Interviewer: The starting design is an antibody Fv: VH: QVQLVQSGAEVKKPGSSVKVSCKASGYTYKNNIINWVRQAPGQGLEWMGEISPYYGNTYYNEKFKAKATITADKSTSTAYMELSSLRSEDTAVYYCARLGPGLTPGFGYWGQGTTVTVSS VL: DIQMTQSPSSLSASVGDRVTITCRASQDVSKYLNWYQQKPGKAPKLLIYYASKLASGVPSRFSGSGSGTDFTFTISSLQPEDIATYFCQQRSRFSWTFGGGTKVEIK

Its target is a helix-turn-helix domain protein: MPAHSPKFLFGKSIRTLREERGYSQEELAERAGLHRNYVGGIERGERNVGLENIVKLAKALSVKSRDLFESLP

A model of the two together, with the target as the first chain:
């Protein structure tokens, strides 16, 4: 069994990319058109993120959607 | 390895426009945002705005929102900044810049600068 | 709007002297503060990020400290090649703000 769930690994990727850009969770949420609490939940691995929200995050972080999955199996 | 090469110096008359380019080359992370920074003679640095190379979305410093238009052409890895209705106070060096590698929330890569001189 | 007050605006020191430059933010920026060196006719160079972390290839005589609103940049032993203008920079929401700069000269 993997040590971490897909949601956890995805959330960690989001946090890493956000921090690399100096964005707060509130700024990332605003750039992505999402609520801050939702971004916080994503980063903690608490949310199963839908495809459209994945694309919003990729655009806000200036990456391709595939780059959000680098750490997933 | 990572290089940002800008277009050459420009001398312009008041009321005209200028378009400065910034070509990225070498290995870069796929998510590199291009920032524009100006420096008037003998003055400090002012961030003007940014563009995402993949999506074309821009964010501007409100001070420059009516002055500058930032665009990009990802097929040539080039960002552009057009300055309109030039005035003498637009005389400055204009830099493009990118975030550094890793967890470095600061401008680690800079172009050489483009001097724009506006004189009557 | 976050204002950055950098002081002094200029200073003159001897080779080997300890040089200290300060930046004050008008509101809490945590540790999101960078320091740059700019030599005449050249683009700025990142020296310190996240208040205290040394950028790759930067000599250890450069250091930074602080958090919140008050930040300090130090050159432990000034060298002739350190003649430059130094800028702080912070990341605010959606934008970047630079301090006014400190010109460092050898007397």
């Amino acid at each position: 069994m993997p040590a971490h769930s897909p949601k956890f690994l995805f959330g960690k990727s989001i946090r890493t990319l956000r921090e690399e850009r100096g964005y707060s969770q509130e700024e990332l949420a605003e750039r992505a058109g999402l609520h801050r609490n939702y971004v916080g939940g994503i980063e903690r691995g608490e949310r199963n993120v839908g495809l459209e929200n994945i694309v919003k995050l990729a655009k806000a972080l200036s990456v391709k959607s595939r780059d959000l999955f680098e750490s997933l199996p | 390895q990572v290089q940002l090469v800008q277009s050459g110096a420009e001398v312009k008359k008041p009321g005209s426009s200028v378009k400065v380019s910034c070509k990225a080359s070498g290995y870069t992370y796929k998510n590199n945002i291009i920032n524009w920074v100006r420096q008037a003679p003998g003055q400090g640095l002012e961030w003007m705005g940014e563009i995402s190379p993949y999506y074309g979305n821009t964010y501007y410093n409100e001070k420059f929102k009516a002055k500058a238009t930032i665009t990009a052409d990802k097929s040539t890895s080039t960002a552009y900044m057009e300055l309109s209705s030039l005035r003498s106070e637009d005389t400055a060096v204009y830099y493009c810049a990118r975030l550094g590698p890793g967890l470095t929330p600061g401008f680690g890569y800079w172009g050489q600068g483009t001097t724009v001189t506006v004189s009557s | 709007d976050i204002q950055m007050t950098q002081s002094p605006s200029s200073l003159s020191a001897s080779v080997g002297d300890r040089v200290t430059i300060t930046c004050r933010a008008s509101q809490d920026v945590s540790k999101y503060l960078n320091w740059y060196q700019q030599k005449p006719g050249k683009a700025p160079k990142l020296l310190i990020y996240y208040a205290s972390k040394l950028a790759s290839g930067v000599p250890s005589r450069f250091s930074g400290s602080g958090s919140g609103t008050d930040f300090t940049f130090t050159i432990s032993s000034l060298q002739p090649e350190d003649i430059a203008t130094y800028f702080c920079q912070q990341r605010s929401r959606f934008s970047w703000t630079f301090g006014g700069g400190t010109k460092v000269e050898i007397k």

How does the antibody sit?

Designer: The structures are computed, and every change in binding is a model's prediction rather than a laboratory measurement. H: and L: mark the antibody's heavy and light chains, each numbered sequentially; residues without a prefix belong to the target.

CDR-H2 covers the target from Ala58 to Lys64, where a helix runs into a loop, and also reaches Arg31. CDR-H1 and CDR-H3 meet around Arg21. CDR-L3 faces an acidic helix carrying Glu26, Glu27 and Glu30. This design is our first parent, the one to which swaps are applied.

Interviewer: What happens with H:N31D+L:R91E?

Designer: H:Asn31 rests against Arg21, while L:Arg91 lies on Gly22 and Tyr23 and forms a salt bridge with Glu27. Predicted binding is much weaker, with no reliable placement. The charge reversal probably turns attraction to Glu27 into repulsion, though the heavy-chain swap may contribute.

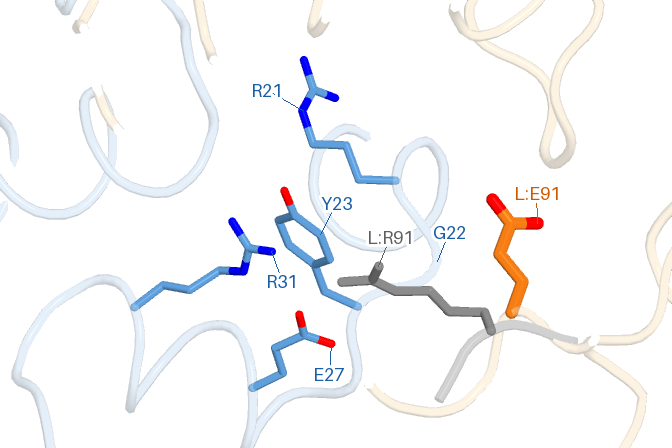
L:R91E is overlaid on the parent's pose near Tyr23, Glu27 and Arg31, with the old side chain gray, the new one orange and target residues blue. Only one of the repeated predictions is pictured each time, with dashes for its possible hydrogen bonds; the text goes by what most predictions agree on, which may be fewer bonds.

Interviewer: And H:I33T+H:S52D?

Designer: Both original residues meet Ser62, H:Ile33 by packing and H:Ser52 through a hydrogen bond. Predicted binding is greatly reduced, and the pose is uncertain. This snug spot may not tolerate gaining a charge while losing nonpolar surface.

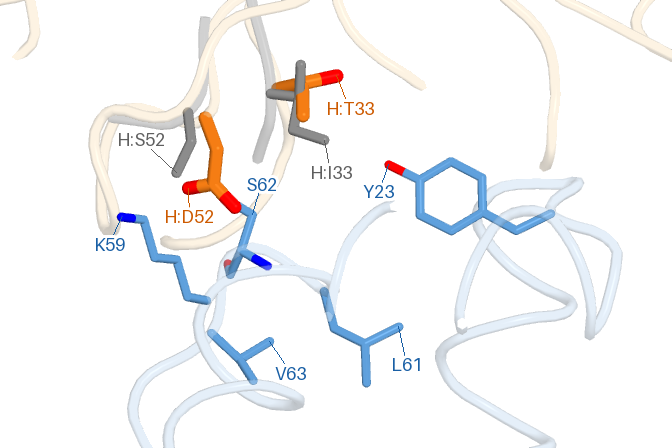
H:I33T+H:S52D is overlaid on the parent's pose beside Lys59, Ser62 and Val63.

Interviewer: What about H:Y59E+L:F94N?

Designer: H:Tyr59 and L:Phe94 both lean on Arg31. The phenylalanine also covers Glu27 and Glu30, and its backbone hydrogen-bonds to Glu27. This design has weaker predicted binding and no settled pose. Glutamate might seem a natural partner for Arg31, but rings can pack along charged side chains, and removing both likely costs that support.

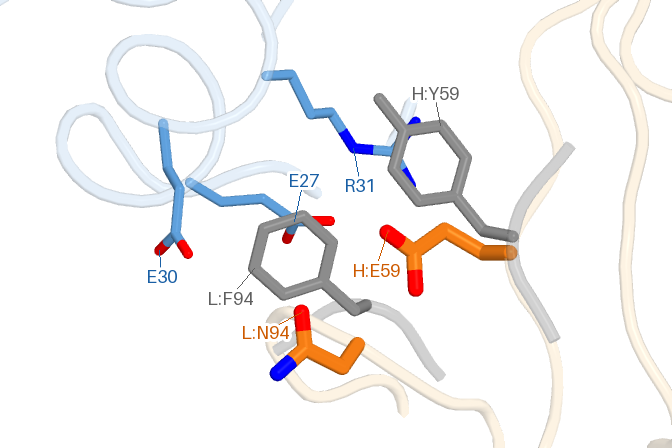
H:Y59E+L:F94N is superimposed on the parent's pose by Glu27, Glu30 and Arg31.

Interviewer: How does H:S52R+H:Y59L fare?

Designer: It replaces the serine bonded to Ser62 and the tyrosine against Arg31. Predicted binding is far weaker, leaving no dependable contacts to inspect. Arginine is plausibly too large for the serine's space, and leucine lacks tyrosine's flat face.

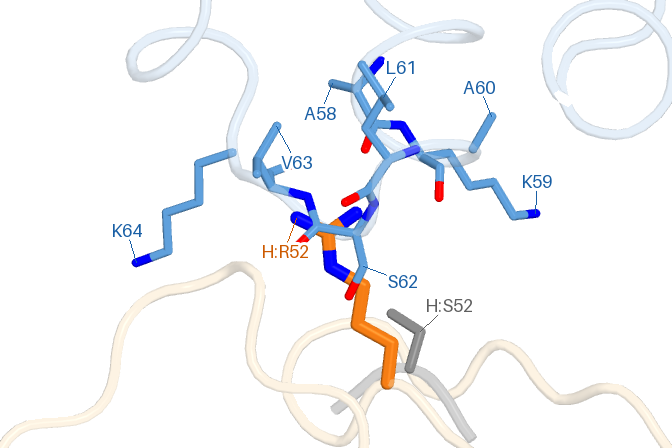
H:S52R is laid onto the parent's pose beside Ala58 through Lys64.

Interviewer: What does H:K30R+L:R91K do?

Designer: H:Lys30 touches Asp67, and L:Arg91 pairs with Glu27 while sitting near the like-charged Arg31. Predicted binding is improved, and this design becomes the parent. H:Arg30 forms a salt bridge with Glu20 and a backbone hydrogen bond to Arg21, while L:Lys91 keeps its predecessor's contacts. The new heavy-chain bonds are a plausible cause, but neither swap is tested alone.

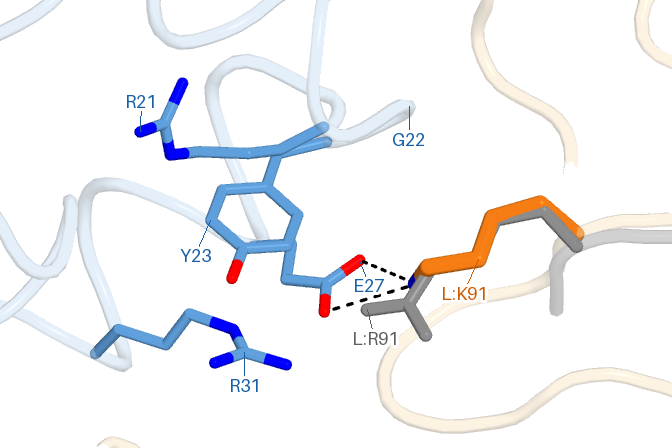
L:R91K appears with Gly22, Tyr23, Glu27 and Arg31.

Interviewer: And H:R30Q+H:S52D+H:L103Y?

Designer: H:Arg30 and H:Leu103 both contact Glu20, and H:Ser52 bonds to Ser62. The result is much weaker predicted binding, without a trustworthy pose. Glutamine cannot keep the salt bridge. Every design replacing H:Ser52 has also suffered, suggesting that its small hydroxyl matters, although other swaps always accompany the change.

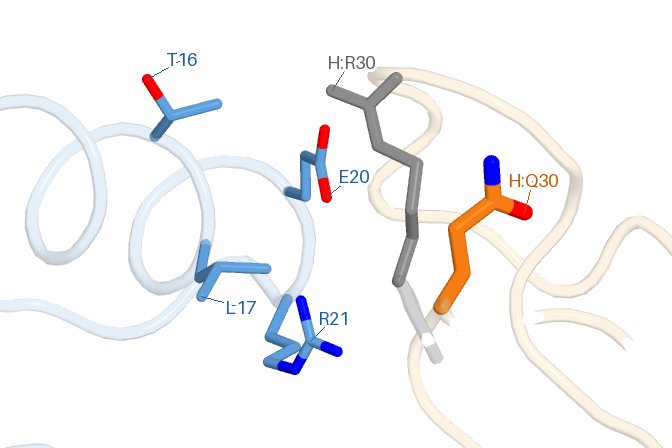
H:R30Q is shown near Leu17, Glu20 and Arg21.

Interviewer: What comes of H:P105I+L:S52D?

Designer: H:Pro105 only grazes Glu19, Glu20 and Gly22, and L:Ser52 has no consistent target contact. Predicted binding is stronger, so both swaps carry forward. H:Ile105 settles against Glu20, Arg21 and Gly22. Elsewhere, H:Asn32 gains a hydrogen bond to the Ser62 backbone, while H:Asn31 leaves Arg21. Isoleucine may fill space that proline leaves open, though an indirect light-chain contribution remains possible.

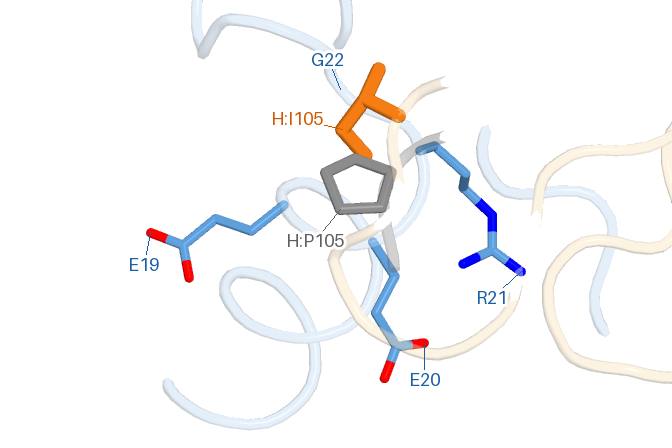
H:P105I is drawn beside Glu19 through Gly22.

Interviewer: How about H:L103Y+L:F94W?

Designer: In this parent, H:Leu103 touches Glu19 and Glu20, and L:Phe94 still meets Glu27, Glu30 and Arg31. Predicted binding is sharply reduced. H:Tyr103 reaches Thr16 and hydrogen-bonds to Glu20, but L:Trp94 loses both its packing and its backbone bond with Glu27. The larger rings may disturb the fit more than a new hydrogen bond can repay.

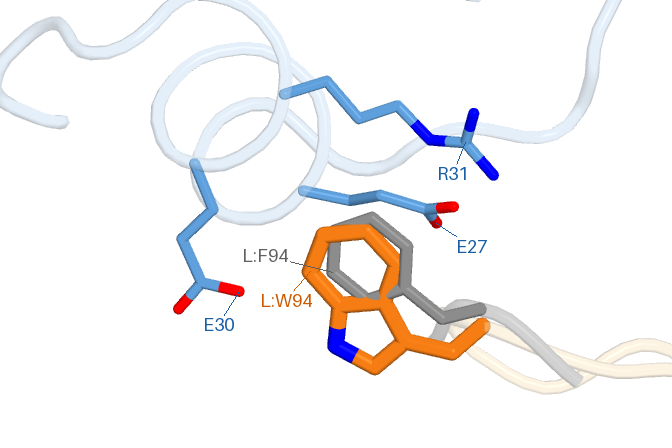
L:F94W is shown with Glu27, Glu30 and Arg31.

Interviewer: What happens with H:N32Y+L:S92G?

Designer: H:Asn32 hydrogen-bonds to both the backbone and side chain of Ser62, while L:Ser92 skims Glu27. Predicted binding is far weaker, and the placement is unresolved. Losing the asparagine's bonds or loosening CDR-L3 with glycine could be responsible.

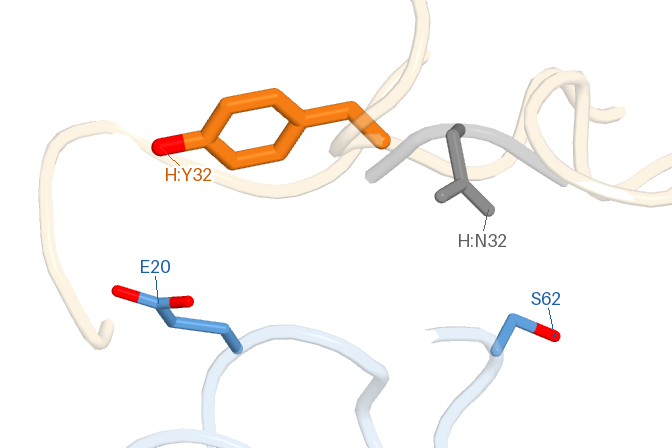
H:N32Y appears with Glu20 and Ser62.

Interviewer: And H:N32Y+H:G108A+L:S92G?

Designer: This changes the same residues by Ser62 and Glu27, plus H:Gly108, which makes no lasting target contact. Against the parent, predicted binding is reduced. H:Tyr32 merely brushes Ser62, and H:Tyr54 loses Val63. L:Gly92 still skims Glu27, and H:Ala108 stays off the target. Here tyrosine seems to surrender hydrogen bonds without gaining packing.

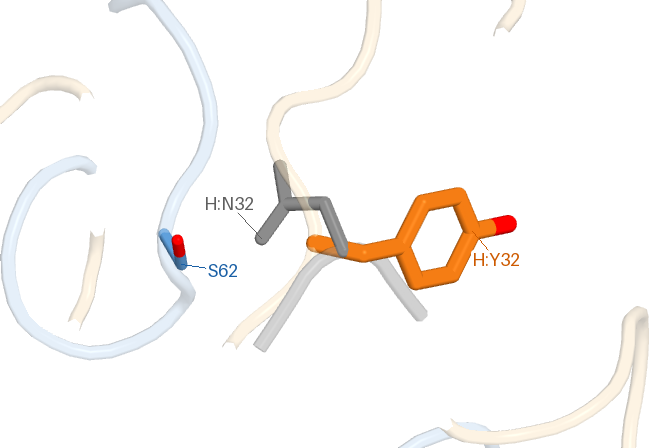
H:N32Y is drawn next to Ser62.

Interviewer: What about just H:N32Y+H:G108A?

Designer: The asparagine bonded to Ser62 and the noncontacting glycine change, while L:Ser92 stays. Predicted binding is much weaker than the parent's. H:Tyr32 again hardly reaches Ser62. H:Arg30 trades its Glu20 salt bridge for a backbone bond to Ser62, ending up near the positive Lys64, while H:Tyr29 loses Asp67 and H:Tyr54 loses Val63. CDR-H1 appears to shift unfavorably, so the light-chain glycine cannot explain all these losses.

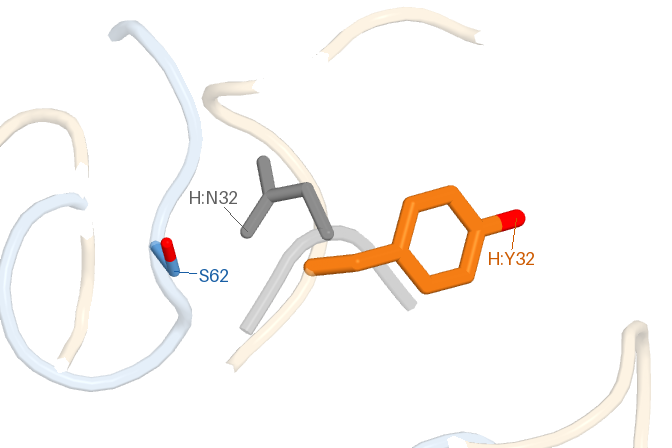
Ser62 is shown alongside H:N32Y.

Interviewer: How does H:Y29M+H:R30Y+H:I105L turn out?

Designer: H:Tyr29 lies against Val63 and Asp67 and hydrogen-bonds to Glu70. H:Arg30 pairs with Glu20, and H:Ile105 covers Glu20 through Gly22. There is a large reduction in predicted binding, and no clear pose emerges. Removing a hydrogen bond and a salt bridge together is a likely cause, though leucine's different shape could matter too.

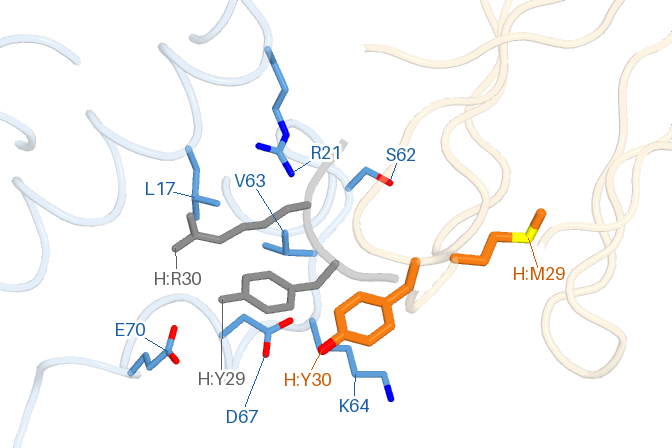
H:Y29M+H:R30Y is overlaid on the parent's pose near Arg21, Val63, Asp67 and Glu70.

Interviewer: And H:Y29W+H:E50Y+H:Y59P?

Designer: Besides the tyrosine by Asp67 and Glu70, this replaces H:Glu50, which forms a salt bridge with Arg31, and H:Tyr59, which rests against that arginine. Predicted binding is far weaker, with the pose in doubt. Arg31 presumably loses both charge pairing and packing, and proline may distort the antibody's backbone.

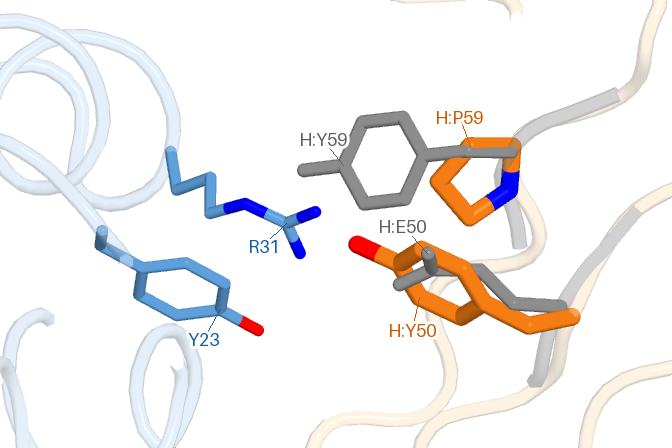
H:E50Y+H:Y59P is laid onto the parent's pose by Tyr23 and Arg31.

Interviewer: What does H:P53A+H:Y55L do?

Designer: H:Pro53 just brushes Ser62. H:Tyr55 spreads across Ala58, Lys59, Ser62 and Val63 and hydrogen-bonds to the Val63 backbone. Predicted binding is greatly reduced. H:Leu55 retains only packing with Ser62 and Val63, and H:Ala53 has no stable contact. H:Asn32 and H:Ser52 lose bonds to Ser62 and H:Asn57 leaves Lys59, although H:Tyr54 gains a bond to Asp67. The ring and hydroxyl of H:Tyr55 may hold this whole patch in register.

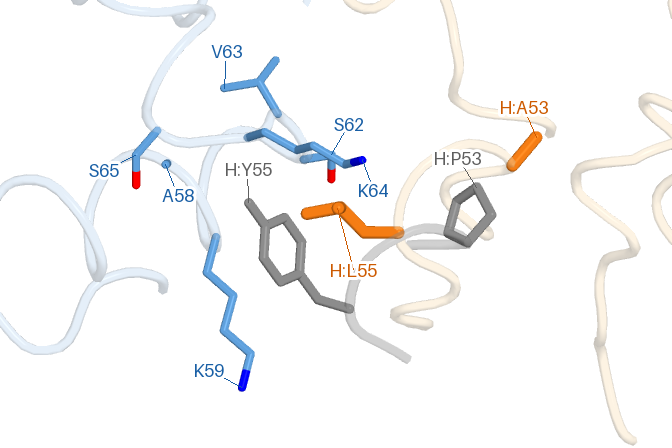
H:P53A+H:Y55L appears with Ala58, Lys59, Ser62 and Val63.

Interviewer: What about H:R30K+H:I105P?

Designer: That restores the starting residues at two positions contacting Glu20. Predicted binding becomes much weaker. H:Lys30 pairs with Glu70 instead and touches Leu17 and Asp67, while H:Pro105 makes only glancing contact. H:Tyr29 loses Asp67, and H:Asn32 its bond to the Ser62 backbone. Since the light-chain swaps remain, the arginine and isoleucine evidently matter as a pair or singly, probably by securing the Glu20 region.

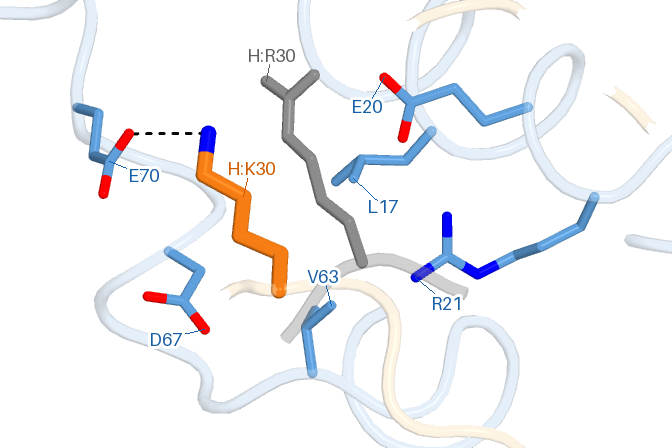
H:R30K is shown among Leu17, Glu20, Asp67 and Glu70.

Interviewer: And H:N32Y+H:P53L+L:A55Q?

Designer: H:Asn32 bonds to Ser62, H:Pro53 grazes it, and L:Ala55 has no regular target contact. Predicted binding is stronger, making this the parent. H:Tyr32 now lies along Ser62, Val63 and Lys64, and its backbone bonds to both the backbone and side chain of Ser62. H:Asn31 regains Arg21, while H:Tyr54 loses Val63.

Neither H:Leu53 nor L:Gln55 engages the target. Yet the same tyrosine appears in designs with weaker predicted binding, so its surroundings seem decisive. Replacing the proline may let it settle, but that effect is not isolated.

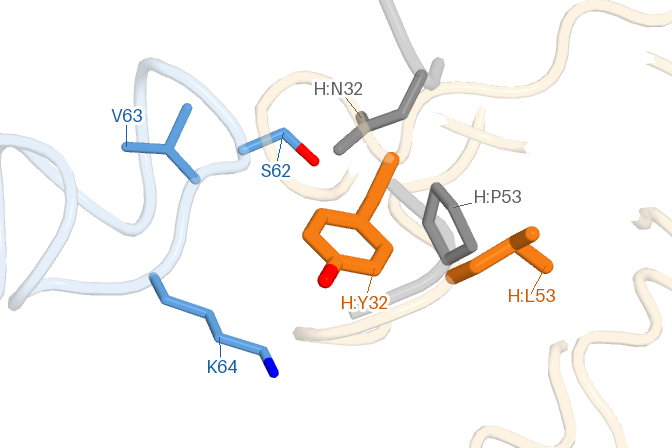
H:N32Y+H:P53L is drawn with Ser62, Val63 and Lys64.

Interviewer: How does H:Y32S+L:R93K fare?

Designer: H:Tyr32 covers Ser62 through Lys64, and L:Arg93 touches Glu26 and Glu27 while pairing with Glu30. Predicted binding is reduced. H:Ser32 hydrogen-bonds to Ser62, L:Lys93 forms salt bridges with Glu26 and Glu30, and H:Tyr54 recovers Val63. With polar contacts well preserved, the missing aromatic packing is a plausible cause, though the lysine may share responsibility.

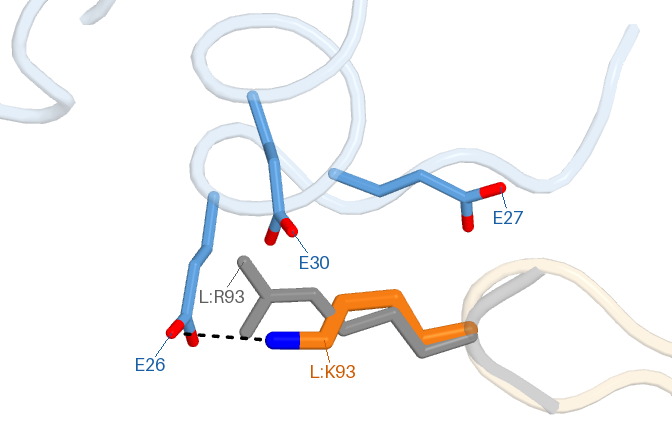
L:R93K appears beside Glu26, Glu27 and Glu30.

Interviewer: What happens with H:N57Q+H:I105E?

Designer: H:Asn57 rests on Lys59, and in this parent H:Ile105 sits against Gly22. Predicted binding is far weaker. H:Gln57 scarcely reaches Lys59, and H:Glu105 lies against Glu20, where the negative charges probably repel. H:Tyr32 also loses a backbone bond to Ser62, and L:Lys91 comes close to the positive Arg31.

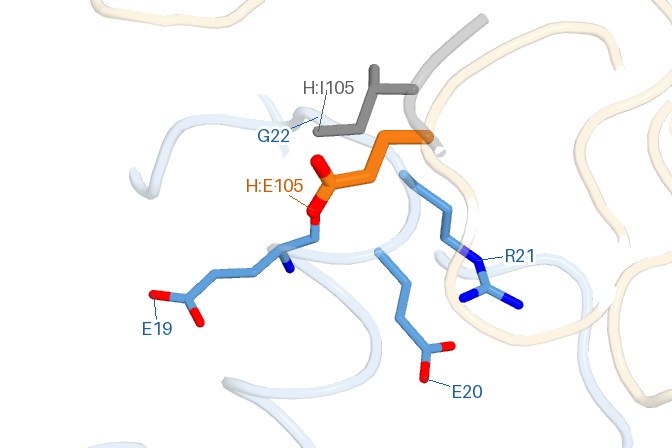
H:I105E is shown with Glu19 through Gly22.

Interviewer: Which design comes out best overall?

Designer: The one carrying H:K30R+H:N32Y+H:P53L+H:P105I+L:S52D+L:A55Q+L:R91K. Its predicted binding is much stronger than the starting design's, and its interface is modelled with confidence.

Its sequence is: VH: QVQLVQSGAEVKKPGSSVKVSCKASGYTYRNYIINWVRQAPGQGLEWMGEISLYYGNTYYNEKFKAKATITADKSTSTAYMELSSLRSEDTAVYYCARLGPGLTIGFGYWGQGTTVTVSS VL: DIQMTQSPSSLSASVGDRVTITCRASQDVSKYLNWYQQKPGKAPKLLIYYADKLQSGVPSRFSGSGSGTDFTFTISSLQPEDIATYFCQQKSRFSWTFGGGTKVEIK

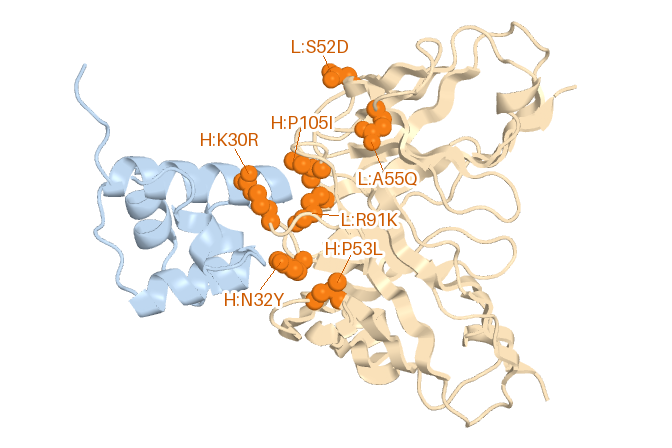
The whole final complex shows the target in pale blue and the antibody in pale orange, with side chains that differ from the start as orange spheres.

Interviewer: So what does this target want from a binder?

Designer: The predictions favor holding three patches together, though grouped swaps leave individual roles inferred. Around Ser62, they favor aromatic packing and hydrogen bonds to the target's backbone. That means H:Tyr55, a small hydroxyl at H:Ser52, nonpolar H:Ile33, and H:Tyr32 when accompanied by H:Leu53 and L:Gln55.

Around Glu20 through Gly22, they favor a long positive side chain at H:Arg30, with aliphatic packing from H:Leu103 and H:Ile105. Along Glu26 through Arg31, they favor positive L:Lys91 and L:Arg93 facing the glutamates, negative H:Glu50 facing Arg31, and the rings of H:Tyr59 and L:Phe94 against that arginine.

They argue against acids facing Glu20 or Glu27, charge or bulk in place of H:Ser52, a larger ring in place of L:Phe94, and trading well-seated aromatic residues for smaller side chains.